Q: The target is an ArsR/SmtB family metalloregulator transcription factor from Hyphomicrobiales: MVEQRTATQFEKSDPGTPDRPSFLPDLRRICLALPNKDEAAAFLKLLANDKRLLILDYLLTGDERSVEEIGIDLDIRQPSLSQHLAKLRNAGFVRPRRDGRHILYSIPDDPSIVRSLRGIDQLLRQKHQ

The starting nanobody, numbered sequentially like the target, is: QVQLQESGGGLVQAGGSLRLSCAASGTDDWITYYGWYRQAPGKERELVAGIYMFGFIKYADSVKGRFTISRDNAKNTVYLQMNSLKPEDTAVYYCAVKTLSGSGSFENYKYWGQGTQVTVSS

Predicted starting complex, target first:
Amino acid sequence: MVEQRTATQFEKSDPGTPDRPSFLPDLRRICLALPNKDEAAAFLKLLANDKRLLILDYLLTGDERSVEEIGIDLDIRQPSLSQHLAKLRNAGFVRPRRDGRHILYSIPDDPSIVRSLRGIDQLLRQKHQ
Amino acid sequence: QVQLQESGGGLVQAGGSLRLSCAASGTDDWITYYGWYRQAPGKERELVAGIYMFGFIKYADSVKGRFTISRDNAKNTVYLQMNSLKPEDTAVYYCAVKTLSGSGSFENYKYWGQGTQVTVSS
């Protein structure tokens, strides 16, 4: 099982086909699809918050959760909880639904959201190798 | 499809410790949640502890400070360290796993282990 870089086309002038983790392309696709670097940075800053990641983590199980449940279970008090939910909602990471007098939040059925979060998980696992 | 192998149950005196393990296999789907649940005779199954993908952990009030949930993602294995055990902790303990399909649609499945008996004598 001799490795391929000794090369059939002997890519010496292109030794730079880098050895990349399998899901780094997903993160690149997300970042490169954004219109400009400022929007890419804002997107990453949205996810770079421990409370917003906790909210997403909690909702990734597919359950709908009321604002009250999220606050109690994650120990996030008002008005901070409402501010985090608004940021996630405005960016399309969570979706509200009214059920009587309760507002329930869930992650939208959107494969790009799921791929983004799985990509973050896989990147973090690489740092523990 | 998903198979769960639990171990570590048994008989222990009050004040003692046990460590439960549950290994998940048979799936390439993204495991987003591990949970430990328990059911005592004549009672409903209740959550004991859950651990989420990015590290959020939830405990039942009755076990906070005594039980610790943890996982090894490389082995798809979740653990429950149970310290300061009390007779009221006696139950069959079940491992549960939730997965998320990687193929487009957001489909969430929950799988249960066979259960392992924990008995705490006074």
């Amino acid at each position: 099982m001799v490795e391929q870089r000794t090369a059939t086309q002997f890519e010496k002038s292109d030794p730079g086909t880098p050895d990349r983790p399998s899901f780094l392309p997903d993160l690149r696709r997300i970042c490169l699809a954004l219109p400009n670097k400022d929007e890419a940075a804002a997107f990453l800053k949205l996810l770079a918050n421990d409370k917003r990641l906790l909210i997403l983590d909690y909702l990734l199980t597919g359950d709908e959760r009321s604002v009250e449940e999220i606050g109690i279970d994650l120990d996030i008090r008002q008005p901070s909880l409402s501010q985090h939910l608004a940021k996630l909602r405005n960016a399309g990471f969570v979706r509200p639904r009214r059920d009587g007098r309760h507002i329930l939040y869930s992650i939208p059925d959107d494969p790009s959201i799921v791929r983004s979060l799985r990509g973050i998980d896989q990147l973090l696992r690489q740092k523990h190798q | 499809q998903v198979q769960l192998q639990e171990s570590g149950g048994g008989l222990v005196q009050a004040g003692g410790s046990l460590r439960l393990s549950c290994a998940a296999s048979g799936t390439d789907d993204w495991i987003t949640y591990y949970g430990w649940y328990r059911q005592a005779p004549g009672k409903e199954r209740e959550l004991v502890a859950g651990i989420y993908m990015f590290g959020f952990i939830k405990y039942a009030d009755s076990v906070k400070g005594r039980f610790t949930i943890s996982r090894d993602n490389a082995k798809n294995t979740v653990y429950l360290q149970m310290n300061s055990l009390k007779p009221e902790d006696t139950a069959v303990y079940y491992c549960a796993v939730k997965t998320l399909s990687g193929s487009g649609s957001f489909e969430n499945y929950k799988y249960w282990g066979q259960g392992t008996q924990v008995t705490v004598s006074s």

A: Every structure and binding outcome here is a computed prediction, not a measurement.

Q: What comes of mutating binder Asp28 to Tyr and Tyr52 to Ser?

A: Asp28 hydrogen-bonds through its backbone to target Arg118, while Tyr52 in CDR2 lies against target Asp57, Tyr58 and Thr61. The predicted effect is strongly negative. No reliable complex emerges, so contacts cannot explain it, though serine may be too small to replace the ring.

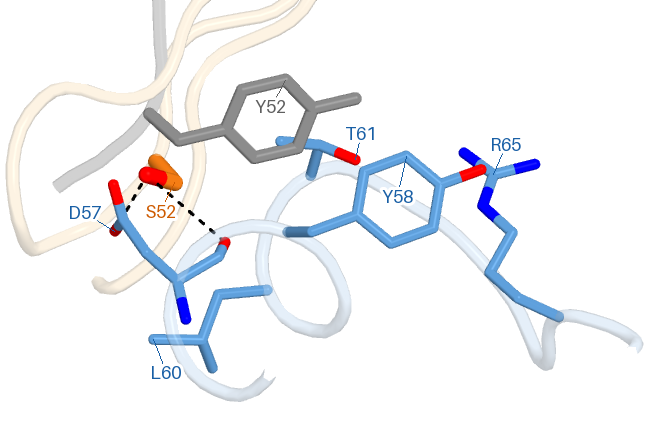
Tyr52 to Ser near target Asp57, Tyr58 and Thr61, with the old side chain gray, the new one orange and target residues blue. Each close-up shows one of several predicted models, with close polar atoms joined by dashes; the text counts only contacts that most of the models share.

Q: How about Tyr52 to Met with Gly55 to Ile?

A: Tyr52 covers that three-residue patch, and the Gly55 backbone bonds to target Asp57. This variant underperforms in silico. Both positions keep their contacts, and isoleucine adds target Asp50, Leu53 and Leu54, but the binder shifts, perhaps to accommodate a branched side chain where there was none.

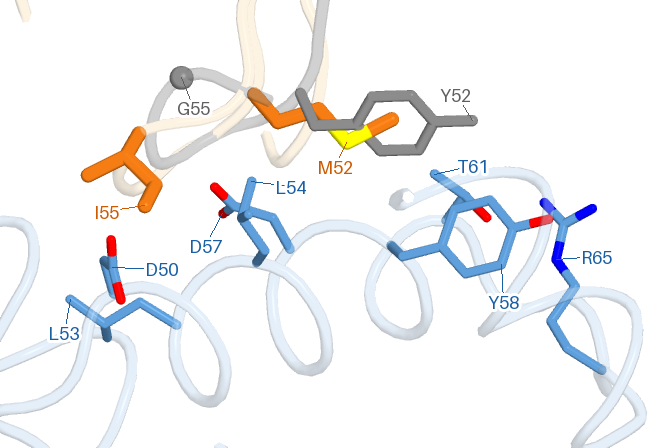
Tyr52 to Met and Gly55 to Ile, with target Leu53, Leu54, Asp57 and Tyr58.

Q: And Tyr52 to Leu with Gly104 to Leu?

A: Tyr52 rests on its usual patch, while Gly104 in CDR3 grazes target Pro111. Predicted affinity is lower. Leu104 still only grazes, Leu52 misses target Thr61, and binder Phe56 loses its backbone bond to target Asp57. Leucine may support CDR2 less well than a flat ring.

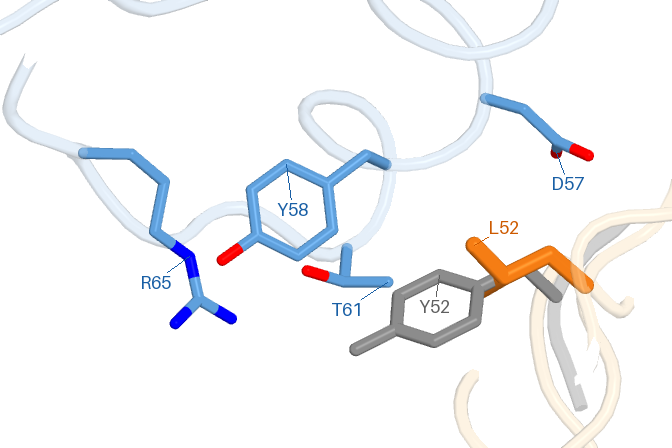
Tyr52 to Leu beside target Asp57, Tyr58 and Thr61.

Q: What do Phe54 to Leu and Asn108 to Arg do?

A: Phe54 contacts target Asp57, Leu60, Leu117, Ile120 and Asp121. Asn108 bonds to the backbone of target Thr61 and touches Gly62. The variant outperforms in silico and becomes the parent sequence. Arg108 lies along target Thr61 and Gly62, bonds to the Leu60 backbone and forms a salt bridge with Asp109. Binder Leu54 keeps only target Asp57 and Asp121, so the new charge pair is a plausible reason, although neither mutation is isolated.

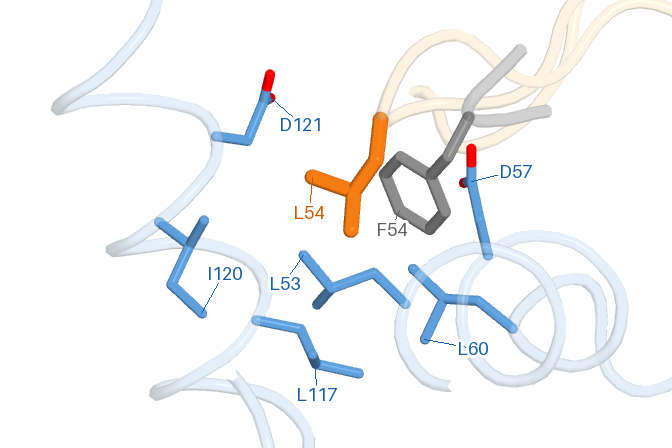
Phe54 to Leu among target Asp57, Leu60, Leu117 and Asp121.

Q: On that parent sequence, what about Gly26 to His and Tyr52 to Val?

A: Gly26 has no lasting target contact, whereas Tyr52 still spans target Asp57, Tyr58 and Thr61. Predicted affinity is much lower. Valine reaches only Asp57, and binder Phe56 loses its backbone bond there, suggesting that a short side chain leaves the patch underfilled.

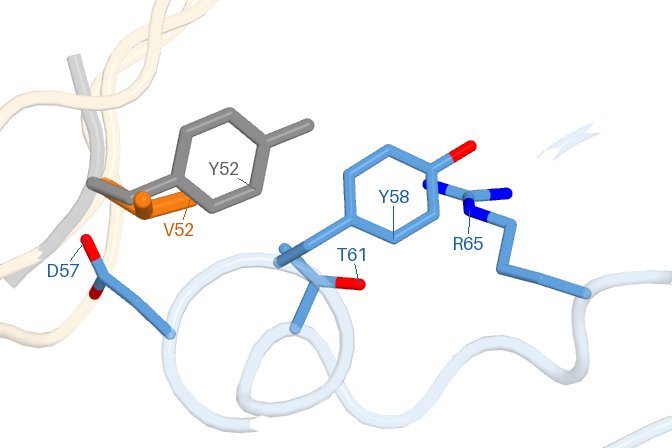
Tyr52 to Val with target Asp57, Tyr58 and Thr61.

Q: How do Tyr33 to Val and Arg108 to Tyr fare?

A: Tyr33 touches target Thr61, and Arg108 makes its polar links to target Leu60 and Asp109. The pair underperforms badly in silico. Val33 still meets Thr61 and Tyr108 lies along target Leu60 to Gly62, but both polar links vanish. A neutral ring probably cannot replace the charged group.

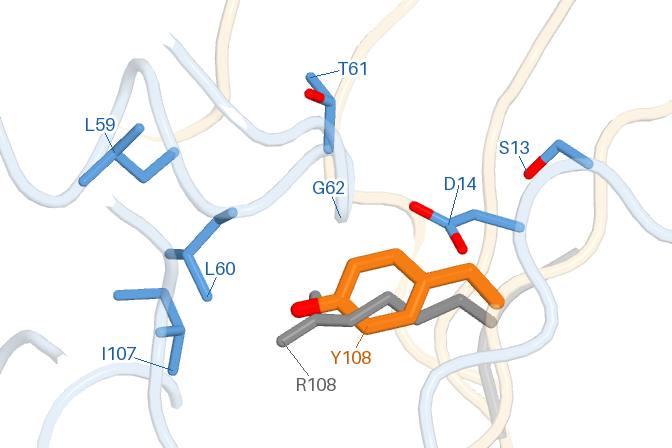
Arg108 to Tyr near target Leu60, Thr61 and Gly62, with the old binder overlaid on the new pose.

Q: What follows from Gly55 to Tyr and Lys110 to Trp?

A: Gly55 bonds to target Asp57, and Lys110 has no stable target partner. The predicted effect is sharply negative. The bond survives and neither ring finds a contact. The binder shifts, possibly because CDR2 needs glycine's flexibility.

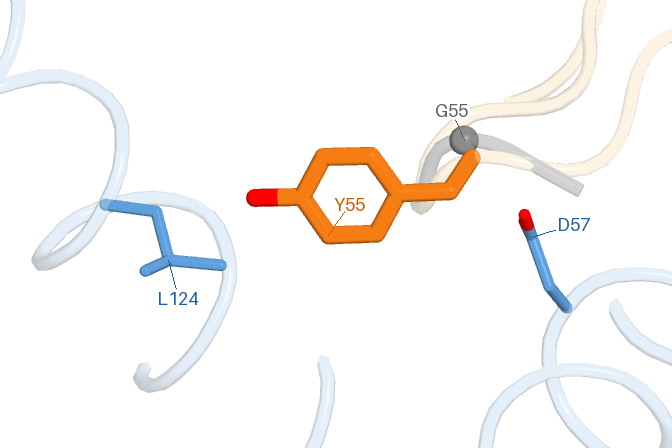
Gly55 to Tyr with target Asp57 and Leu124.

Q: And Tyr52 to Asp with Phe106 to Leu?

A: Tyr52 sits on the patch around target Asp57, and Phe106 meets target Asp109, Asp110, Pro111 and Val114. Predicted affinity is far lower, with no dependable model of the complex. Repulsion between the new aspartate and target Asp57 is one possible cause.

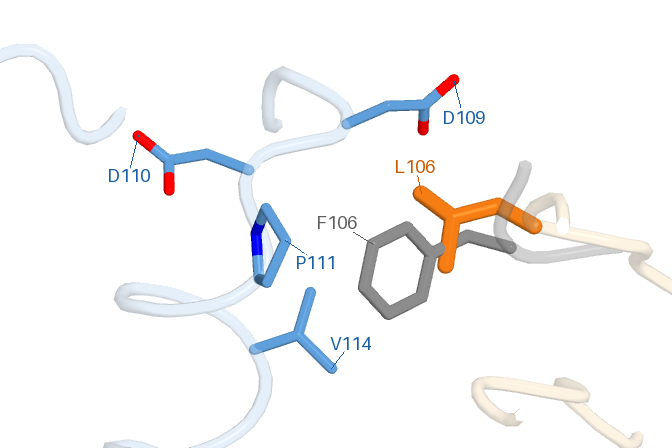
Phe106 to Leu near target Asp109, Pro111 and Val114, with the variant overlaid on the earlier pose.

Q: What about Gly26 to His with Phe56 to Pro?

A: Gly26 makes no regular contact. Phe56 touches target Leu54, Asp57, Tyr58 and Leu74, and its backbone bonds to Asp57. In silico, this variant greatly underperforms. Proline retains only the two leucines. It lacks both an aromatic ring and a backbone NH to donate, which likely explains the loss.

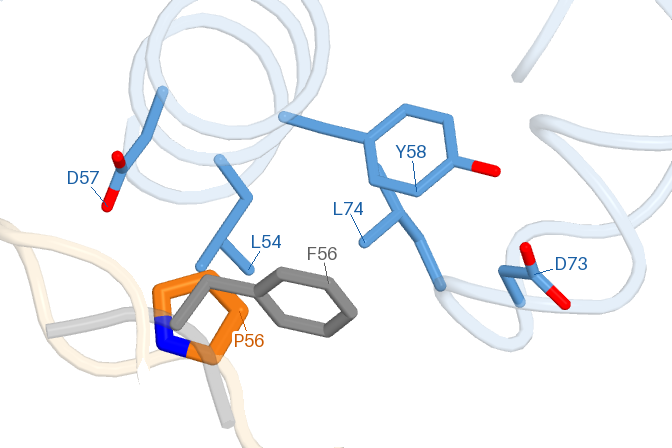
Phe56 to Pro among target Leu54, Asp57, Tyr58 and Leu74.

Q: How do Leu100 to Ile and Phe106 to Ile compare?

A: Both old residues touch target Val114, and Phe106 also covers target Asp109 to Pro111. The predicted effect is positive, so both mutations join the parent sequence. Ile100 adds target Leu60, Ile106 gives up only Asp110, and CDR1 regains hydrogen bonds to target Arg118 and Asp121. Those bonds also return in poorer variants, so a closer hydrophobic fit in CDR3 seems the likelier explanation.

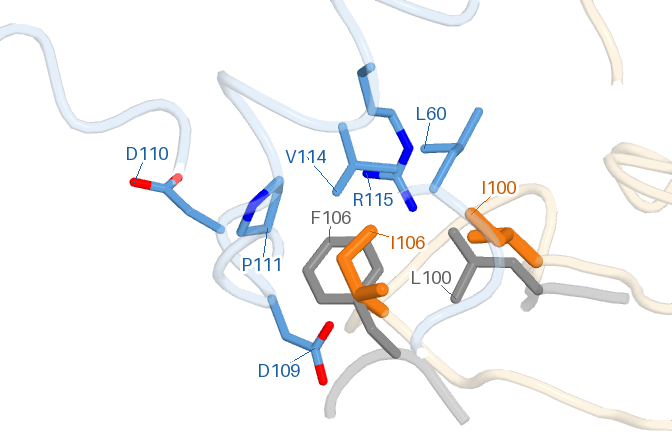
Leu100 to Ile and Phe106 to Ile with target Leu60, Pro111 and Val114.

Q: What happens with Tyr52 to Lys and Met53 to His?

A: Tyr52 holds its usual patch, while Met53 touches target Leu60 and Asp121 and bonds through its backbone to Asp57. Predicted affinity is lower. Lys52 adds a hydrogen bond to the target Tyr58 backbone and His53 one to Asp121, but His53 leaves Leu60 and binder Lys58 loses its salt bridge to target Asp73. The losses may outweigh the new bonds.

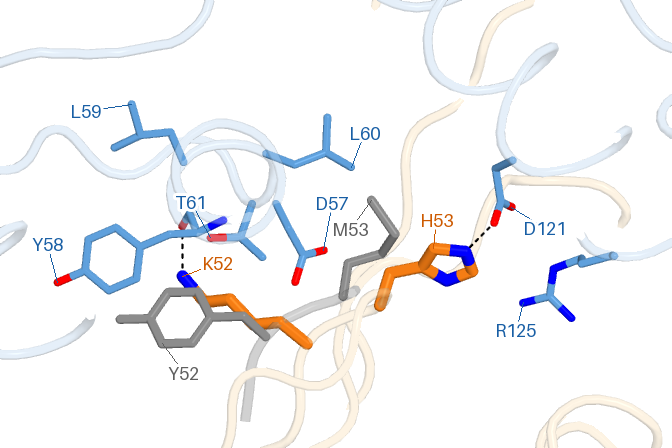
Tyr52 to Lys and Met53 to His with target Asp57, Tyr58 and Asp121.

Q: And Thr32 to Ser with Gly55 to Tyr?

A: Thr32 rests against target Leu60, and Gly55 bonds to Asp57. The predicted effect is large and negative. Tyr55 keeps the bond, but Ser32 only brushes Leu60 and binder Trp30 loses target Leu60 and Leu117. Either the missing methyl or the added ring could unseat CDR1.

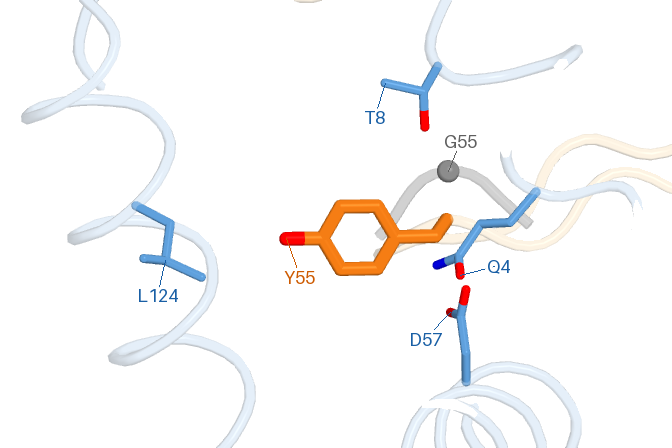
Gly55 to Tyr near target Asp57 and Leu124, with the old binder overlaid on the new pose.

Q: What of Gly104 to Trp and Ile106 to Met?

A: The Gly104 backbone bonds to target Arg115, and Ile106 contacts target Asp109, Pro111 and Val114. The variant underperforms in silico. Trp104 meets target Arg20 but loses the bond, while Met106 trades Asp109 for Arg115. Compact residues may seat this loop better.

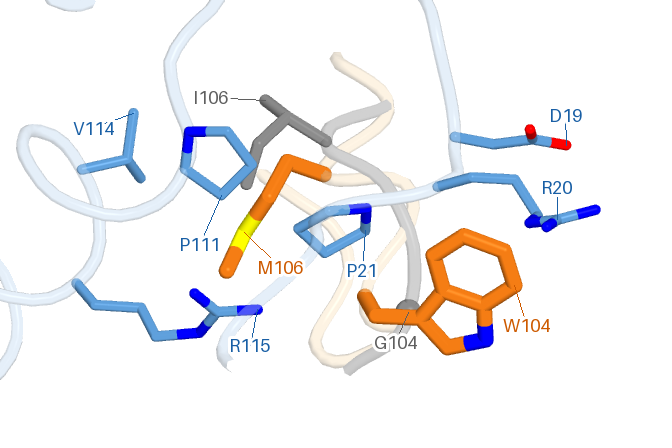
Gly104 to Trp and Ile106 to Met near target Arg20, Pro111 and Arg115, with the old binder overlaid on the new pose.

Q: How about Tyr52 to Ile and Ile106 to Trp?

A: Tyr52 spans target Asp57, Tyr58 and Thr61, and Ile106 meets target Asp109, Pro111 and Val114. Predicted affinity ends up much lower. Ile52 loses Tyr58, and although Trp106 keeps its partners, the salt bridges to target Asp63 and Asp109 break. The bulky indole may displace CDR3.

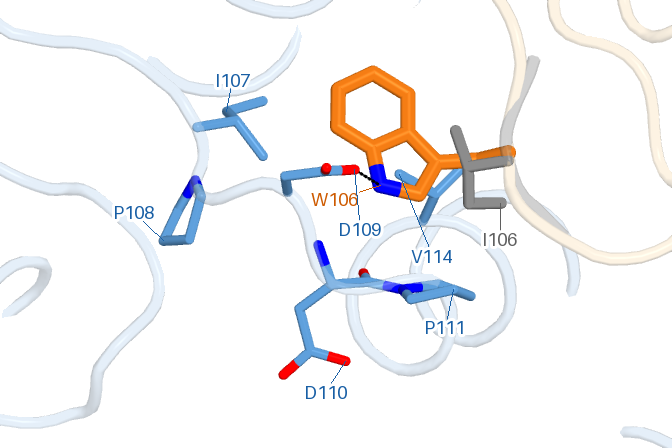
Ile106 to Trp near target Asp109, Pro111 and Val114, with the old binder overlaid on the new pose.

Q: What does Gly55 to Tyr do alongside Ser103 to Gly?

A: Gly55 bonds to target Asp57, and Ser103 skims target Arg115. The predicted effect is negative. Tyr55 keeps its bond, but Gly103 makes no lasting contact and neighboring Gly104 loses its bond to Arg115. A looser CDR3 or a strained CDR2 could be responsible.

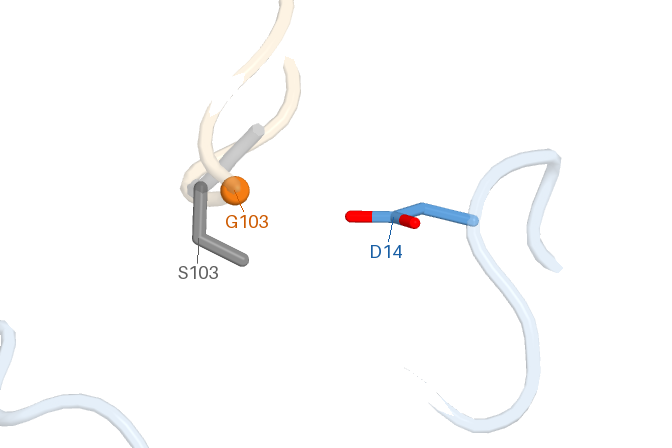
Ser103 to Gly with target Asp14, the old binder overlaid on the new pose.

Q: And binder Leu54 to Asn with Arg108 to His?

A: That leucine touches target Leu53 and Asp57, while Arg108 engages target Leu60 to Gly62 and Asp109. This pair underperforms by a wide margin in silico. Asn54 keeps only Asp57, and His108 only Gly62. Shorter and mostly neutral, histidine probably cannot reproduce arginine's links, and asparagine gives up hydrophobic surface.

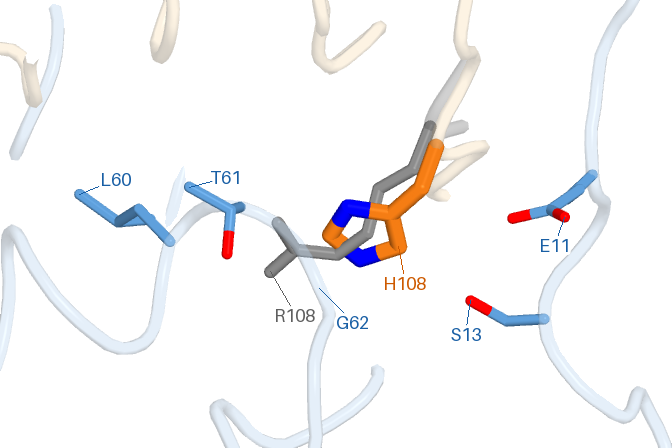
Arg108 to His near target Leu60, Thr61 and Gly62, with the old binder overlaid on the new pose.

Q: What comes of Thr32 to Val and Met53 to Leu?

A: Both old residues touch target Leu60, and Met53 also engages Asp57 and Asp121. Predicted affinity is higher, and both mutations are kept. Val32 contacts target Leu60 and Thr61, while binder Leu53 leaves Leu60 but retains both aspartates. Replacing threonine's hydroxyl with a methyl may suit this nonpolar spot, though either mutation could contribute.

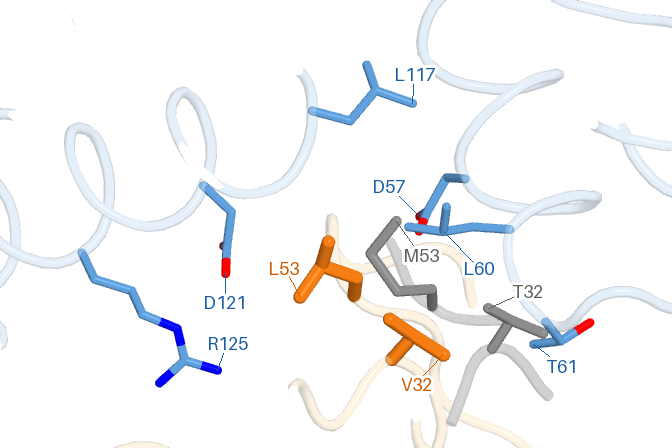
Thr32 to Val and Met53 to Leu with target Asp57, Leu60, Thr61 and Asp121.

Q: Which design is best overall?

A: It combines Thr32 to Val, Met53 to Leu, Phe54 to Leu, Leu100 to Ile, Phe106 to Ile and Asn108 to Arg, for a predicted affinity far higher than at the start: QVQLQESGGGLVQAGGSLRLSCAASGTDDWIVYYGWYRQAPGKERELVAGIYLLGFIKYADSVKGRFTISRDNAKNTVYLQMNSLKPEDTAVYYCAVKTISGSGSIERYKYWGQGTQVTVSS

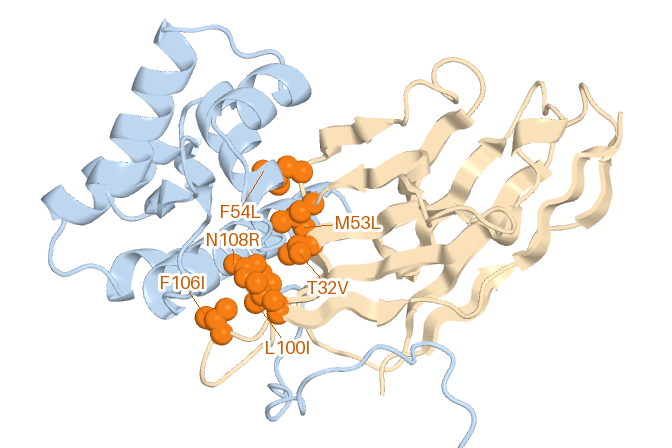
The final complex, with the target pale blue, the binder pale orange and the mutated side chains as orange spheres.

Q: What does this target want from a binder?

A: The predictions favor a CDR2 whose backbone at positions 53 to 55 hydrogen-bonds to target Asp57, with two leucines and a glycine there, flanked by aromatic Tyr52 and Phe56. They also favor hydrophobic binder residues, namely Trp30 and compact Val32, Ile100 and Ile106, across target Leu60, Pro111, Val114 and Leu117. Positively charged binder Lys58, Lys98 and Arg108 pair with target Asp73, Asp63 and Asp109, respectively.

Because the mutations come in pairs, single-position lessons remain inferences. Still, the predictions argue against replacing binder Tyr52, enlarging Gly55 or Gly104, putting proline at 56 or tryptophan at 106, and removing the charge at 108.